Client: The target is a putative restriction endonuclease domain-containing protein from Runella, with this sequence: MVPAISSSFTSEEYLAFERASQQRHEFIYNTLIEMAGATLEHNRIVKNLFLLVGNYLRSSKSEVLGSDMRVFNPQNGSYFYPDIVISDGEAQTIENDNLTNPILVIEVASPSTAVFDKTDKFIAYRSIETLKEYVLVSTELPQMEVFRKNDKGDWSVETVHGLDKMALFQSVGVSVLLKDVFEKVF

The starting design is a 64-residue minibinder: MRELTEEQRIYLERLARIFRDDFGWSDDEVASFIEQFRRLSEEEIAELLMRFEEARRRRIRERQ

Folding the sequences together gives this model.
Amino acid sequence: MVPAISSSFTSEEYLAFERASQQRHEFIYNTLIEMAGATLEHNRIVKNLFLLVGNYLRSSKSEVLGSDMRVFNPQNGSYFYPDIVISDGEAQTIENDNLTNPILVIEVASPSTAVFDKTDKFIAYRSIETLKEYVLVSTELPQMEVFRKNDKGDWSVETVHGLDKMALFQSVGVSVLLKDVFEKVF
Amino acid sequence: MRELTEEQRIYLERLARIFRDDFGWSDDEVASFIEQFRRLSEEEIAELLMRFEEARRRRIRERQ
């Protein structure tokens, strides 16, 4: 298994490689990162969040999209497959398979990815002009970290911990109860 | 794992050289990624190779 490979691909080369590959790879700061299979707990949390967020946004112009939607940051040339992404209004894409206008990204972190998701991956995401919130959901405890861009363009984090707590995704006006997010997990 | 045709093998070997020589991938990295491409048809592998060869030629021209 080769989890990460430094590569000086252009966007064209990455997309040609990626569209031919059987496994998906994120491309972050000239590094190919193979996506690992997800655990049962990861799948449960993603499903719960899809139901919660998708139902609230059913009639919205914003689209709630899953991990098959590749996200492109033209500022740094990075490509991502977030567990859940919500577009800023109608989805804007390049070649119908690269979303360019995310407003909210939700990543369900595993122990092996949690540090990277909180550090280098978050930094790679946050230069996307439309992005207002980046959410990390723990698989080890009933906790979310909501990173939020303020009016001055600065990022801060709100940690929501406990099954009886509500998390607010301000960018899309959605509130979720952590008990519902973590149903059949904790 | 299914058997490769001779043409598939040739094309994959040429791709492996590009990854190793132009992108500096280790032998283990090359072997791992070539394995992902073994399910592609001969035509699909040829198309992938052509795109990387064109990109290589473009980079060479841009250095001129």

How does it sit on the target?

Consultant: Every structure and outcome here is a computed prediction; none comes from a binding measurement. The binder uses three helices and a loop. Its aromatic residues F19, F23, W25, F33, F37 and F52 gather over a nonpolar patch formed by target I5, F9, F17, A20 and L32. On helix 2, binder Q36 and R39 hydrogen-bond to target H25 and Q22. Helix 3 lies across target A16, with binder R58 and R59 forming salt bridges to target E12 and E13.

Client: Following W25->F, how does the binder compare with the starting design?

Consultant: W25 sits in the loop after helix 1, against target I5, F9, F17 and L32. The mutant is predicted to bind far worse and has no reliable placement on the target. A single ring probably cannot span the surface that tryptophan covers. W25 stays.

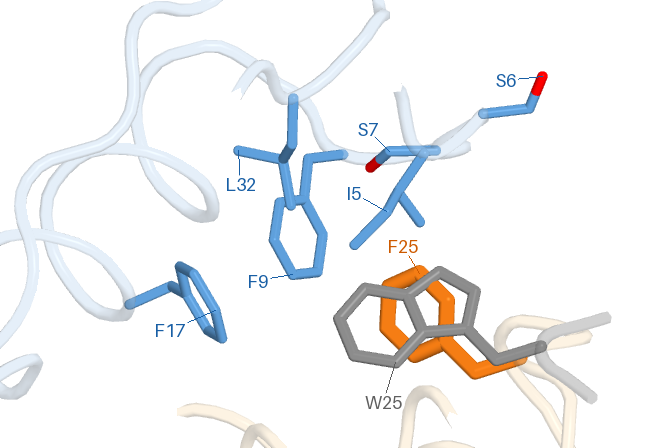
W25->F beside target I5, F9, F17 and L32, with the old side chain gray, the new one orange and target residues blue. Each close-up shows one of several predicted models, with close polar atoms joined by dashes; some don't hold up in repeat predictions, and the text doesn't count them.

Client: Does F23->L/F52->D improve affinity?

Consultant: F23 on helix 1 touches target F9 and E13, while F52 on helix 3 touches both of those and target F17. Predicted affinity drops sharply, so neither mutation is kept. No dependable complex emerges. Aspartate would bring negative charge near target E13 and two aromatic rings, a plausible penalty, but the effects of the two mutations cannot be separated.

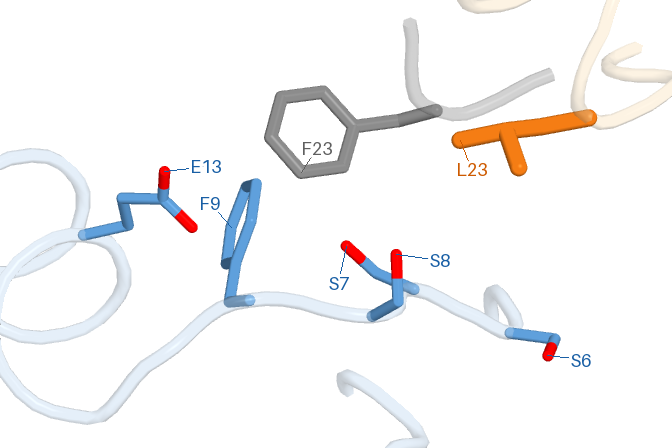
F23->L laid onto the earlier design's pose, near target S8, F9 and E13.

Client: If we introduce E29->V/F37->N, should we expect an improvement?

Consultant: Both are on helix 2, where E29 rests against target I5 and F37 covers target F17, A20 and S21. Expect a steep decline; the pair is dropped. The binding geometry becomes uncertain. A polar amide seems poorly suited to that largely nonpolar spot, and valine is a weak helix former, so either could contribute.

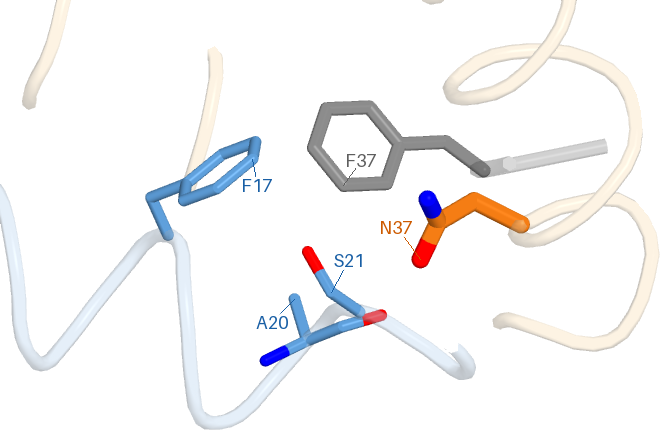
F37->N with target F17, A20 and S21.

Client: Does F37->G on its own lose affinity, hold it or gain it?

Consultant: This removes the whole side chain lying over target F17, A20 and S21. The prediction is a loss, and F37 stays. The mutant cannot be placed with confidence. Glycine probably leaves the patch uncovered and may also loosen helix 2.

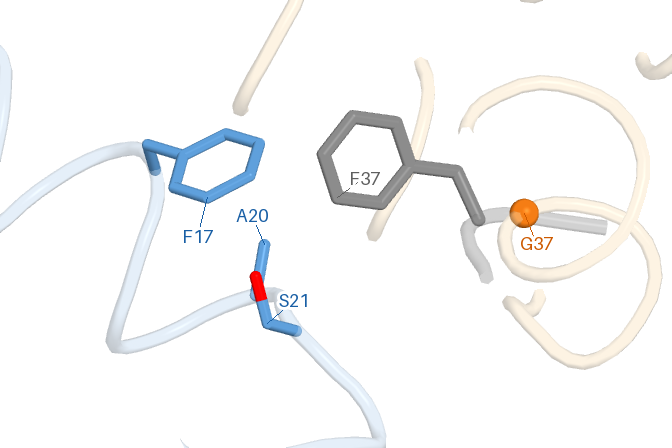
F37->G with target F17, A20 and S21.

Client: How does E29->L compare with the best design so far?

Consultant: That is still the starting design, in which E29 leans on target I5. The mutant is predicted to bind far worse and is set aside. It has no well-defined pose, and the contacts don't explain the loss, since leucine would seem a natural neighbor for isoleucine.

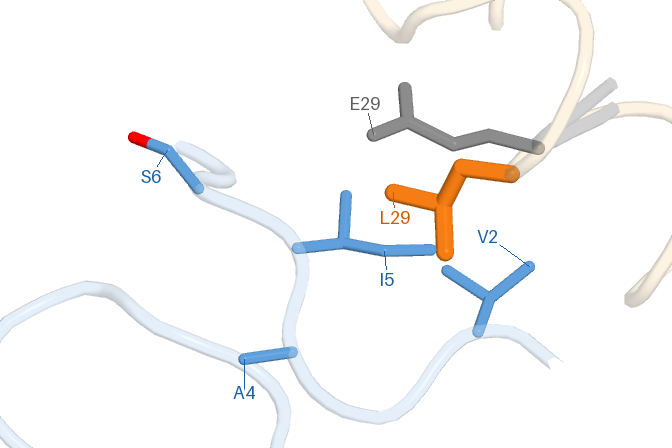
E29->L laid onto the earlier design's pose, near target V2, A4, I5 and S6.

Client: Can you tell me whether F52->V improves affinity?

Consultant: F52 reaches from helix 3 to target F9, E13 and F17. Computed affinity falls a long way, so F52 is retained. With valine, no trustworthy docking remains. Its short, branched side chain probably cannot reach the target's two rings.

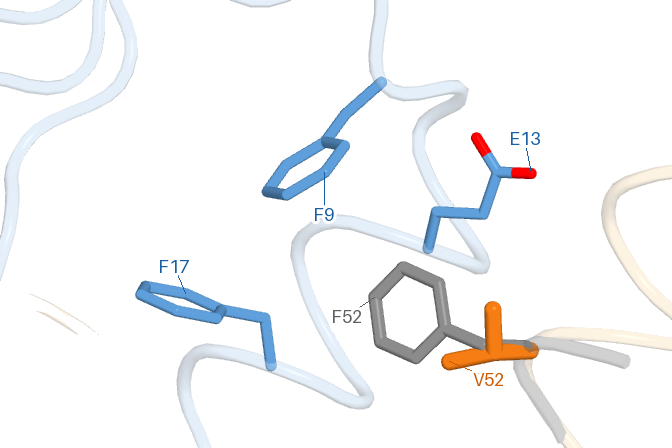
F52->V laid onto the earlier design's pose, with target F9, E13 and F17.

Client: Should we expect S32->R to improve the binder?

Consultant: S32 is on helix 2 and makes no consistent contact with the target. Yes, a large improvement is expected, and this becomes the best design so far. R32 forms a salt bridge with target E34, probably because its long, positive side chain reaches a charge that serine cannot. Elsewhere, binder W25 gains a hydrogen bond to target S7, while binder Q36 and F37 lose their packing against target Q23 and S21, respectively.

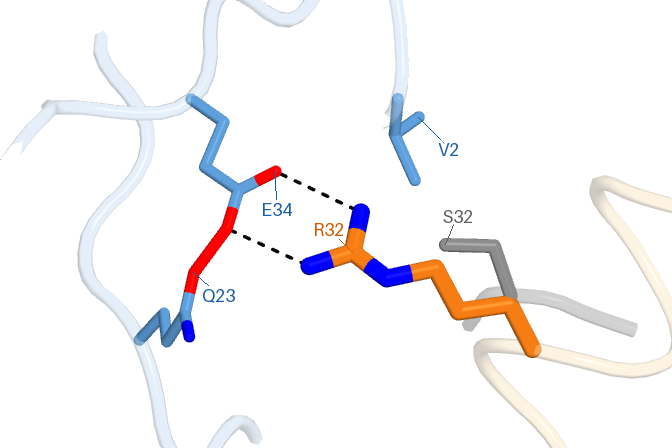
S32->R with target V2, Q23 and E34.

Client: With R32 in place, does Q36->N lose or gain affinity?

Consultant: In this design, Q36 on helix 2 only grazes target S21, Q22 and Q23. Much of the predicted affinity is lost, so Q36 stays. N36 just brushes target Q22. The shorter amide may fall short of that target loop, though such light contacts don't account for so large an effect.

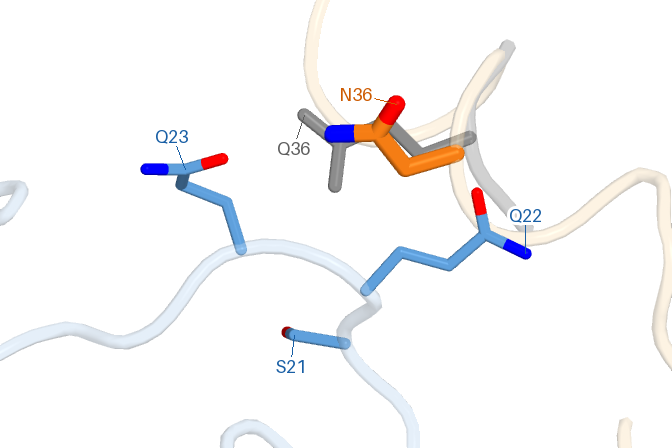
Q36->N with target S21, Q22 and Q23.

Client: Following F23->N, how does binding compare?

Consultant: F23 now lies against target S8 and F9. The mutant is predicted to bind far worse than the best design so far and is discarded. N23 still touches target F9, and binder D22 gains a backbone hydrogen bond to target S8, but the bond from binder W25 to target S7 disappears. The ring probably both covers target F9 and helps position the nearby tryptophan.

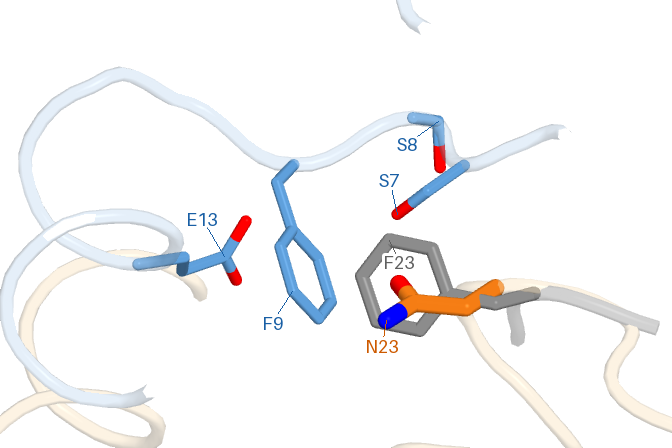
F23->N with target S7, S8, F9 and E13.

Client: Does F37->L raise affinity?

Consultant: F37 currently contacts target F17 and A20. No, modelled affinity drops, and phenylalanine stays. L37 holds only target A20. Binder F33 also loses target I5 and H25, and binder F52 loses target F17. This suggests that the ring at 37 helps seat the surrounding aromatic cluster, and that being nonpolar is not enough.

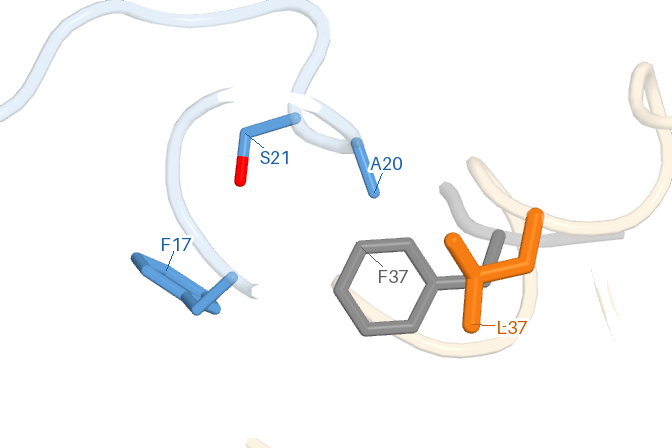
F37->L with target F17, A20 and S21.

Client: If we introduce W25->L, should the binder improve?

Consultant: W25 spans target I5, F9, F17 and L32 and hydrogen-bonds to target S7. No, expect a large decline, so W25 is kept. The mutant finds no convincing pose. Leucine, like phenylalanine, is smaller and lacks the indole NH, so both breadth and hydrogen bonding may matter here.

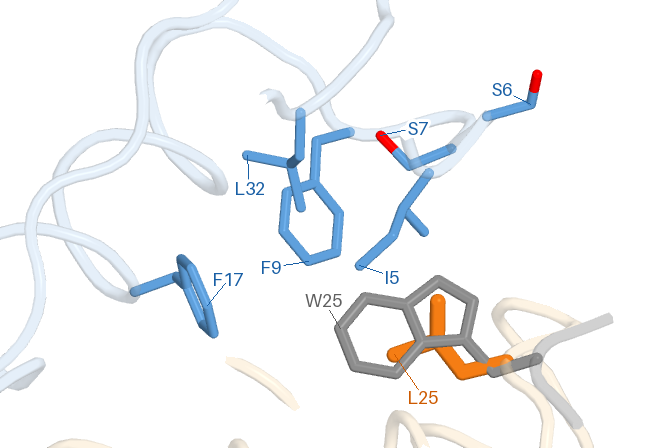
W25->L with target I5, S7, F9, F17 and L32.

Client: Is affinity lost, preserved or gained with F23->V?

Consultant: This replaces the helix 1 ring that meets target S8 and F9. A heavy loss is predicted, and F23 remains. Where the mutant would sit is unclear. Since both polar asparagine and nonpolar valine do poorly, the site probably calls for the size and flat face of a ring.

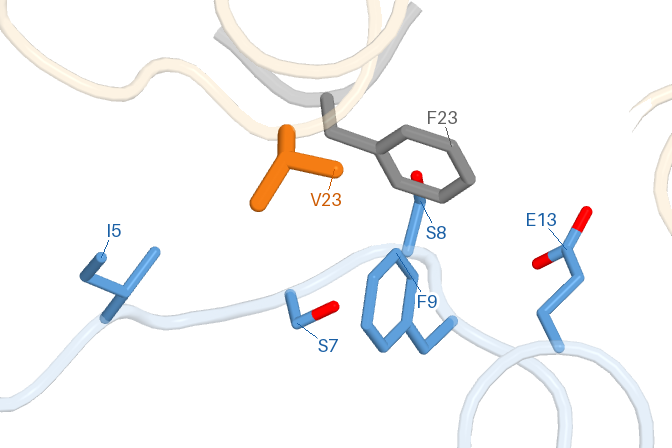
F23->V with target I5, S7, S8, F9 and E13.

Client: How does R51->V compare with the best design so far?

Consultant: R51 on helix 3 touches target E12 and A16 and forms a salt bridge with that glutamate. The mutant is predicted to bind better, so V51 is carried forward with R32. Valine nestles against target E13 and A16. Binder R58 gains a hydrogen bond to the backbone of target S8, contact with target T10 and a salt bridge to target E13. Meanwhile binder R59 loses its bridge to target E13, and binder F19 and F23 lose target F17 and S8, respectively. A compact side chain may let helix 3 settle more favorably, outweighing those losses.

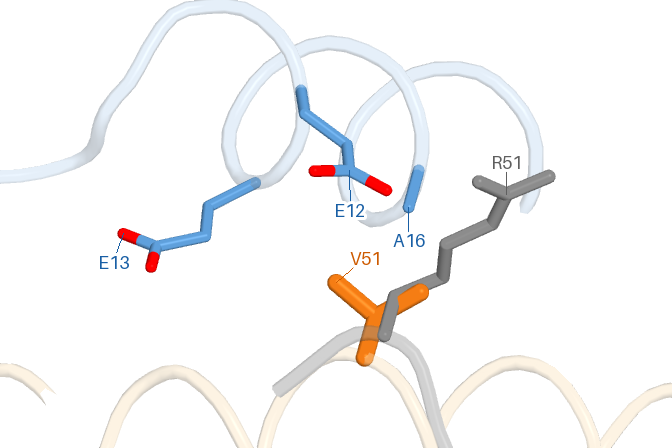
R51->V with target E12, E13 and A16.

Client: On this new background, does Q36->N improve affinity?

Consultant: Q36 now rests on target Q22 and hydrogen-bonds to its backbone. No, predicted affinity drops steeply, and glutamine is retained. N36 only skims target A20, S21, Q22 and Q23. Being one methylene shorter, it probably cannot reach far enough to bond, which fits its poor showing on both backgrounds.

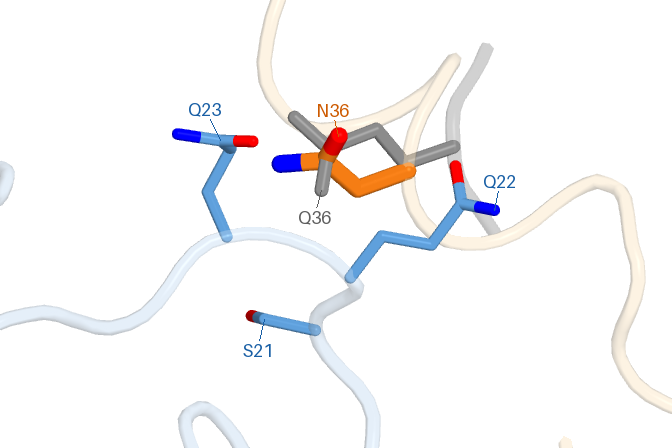
Q36->N beside target S21, Q22 and Q23.

Client: Should we expect an improvement from F33->Y/R59->M?

Consultant: F33 on helix 2 contacts target I5, F17 and H25, while R59 on helix 3 now has only a glancing contact with target S8. Yes, improvement is expected, and both mutations join the best design so far. Y33 gives up target I5, keeps target F17 and H25, and adds a hydrogen bond to that histidine. M59 has no lasting target contact. The new hydroxyl is a plausible cause, but neither mutation is assessed alone.

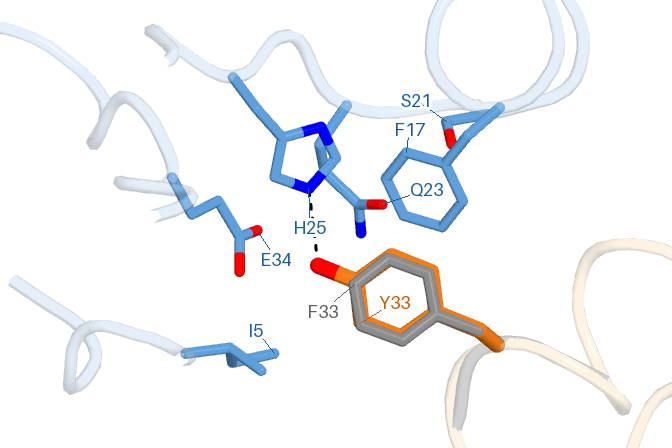
F33->Y with target I5, F17 and H25.

Client: Does the Y33->F/F52->N mutant lose or gain affinity?

Consultant: Y33 lies against target F17 and H25, bonding to the latter, and F52 covers target F9, E13 and F17. The computed loss is large, so neither mutation is kept. No reliable arrangement is found. Earlier designs dock with F33, and F52->V alone is very costly, so suspicion falls mainly on N52, though losing the hydroxyl may contribute.

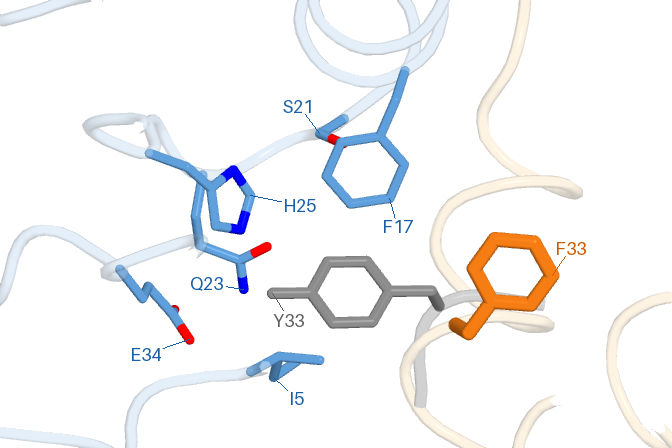
Y33->F laid onto the earlier design's pose, near target I5, F17 and H25.

Client: Which design ranks highest overall?

Consultant: The one carrying S32->R/F33->Y/R51->V/R59->M. It is predicted to bind far better than the start, with a confidently modelled interface. Its sequence is: MRELTEEQRIYLERLARIFRDDFGWSDDEVARYIEQFRRLSEEEIAELLMVFEEARRRMIRERQ

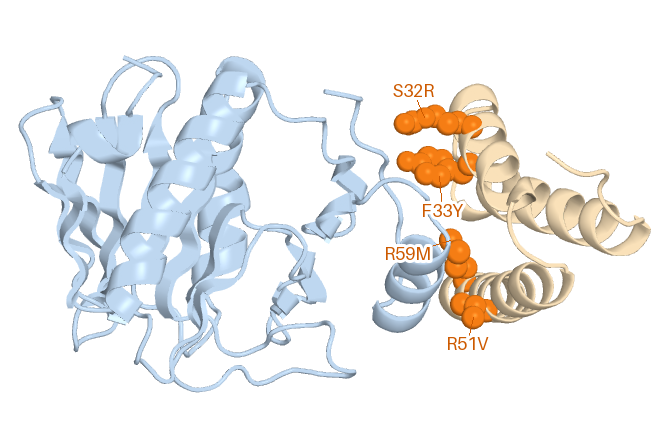
The whole final complex, with the target pale blue, the binder pale orange and side chains that differ from the start as orange spheres.

Client: What does this target want from a binder?

Consultant: The predictions favor a broad aromatic core over target F9 and F17, with tryptophan at binder position 25 and phenylalanine at 23, 37 and 52. Around it, they favor polar side chains with enough reach: arginine at 32 for target E34, and glutamine at 36 for the loop around target Q22. Compact valine is preferred to arginine at 51, beside target A16. Tyrosine at 33 can bond to target H25, though its predicted gain is seen only together with methionine at 59.

They argue against trading the core rings for smaller or polar side chains, shortening binder Q36, or putting leucine in place of binder E29. Even conservative-looking mutations such as W25->F and F37->L are expected to weaken binding.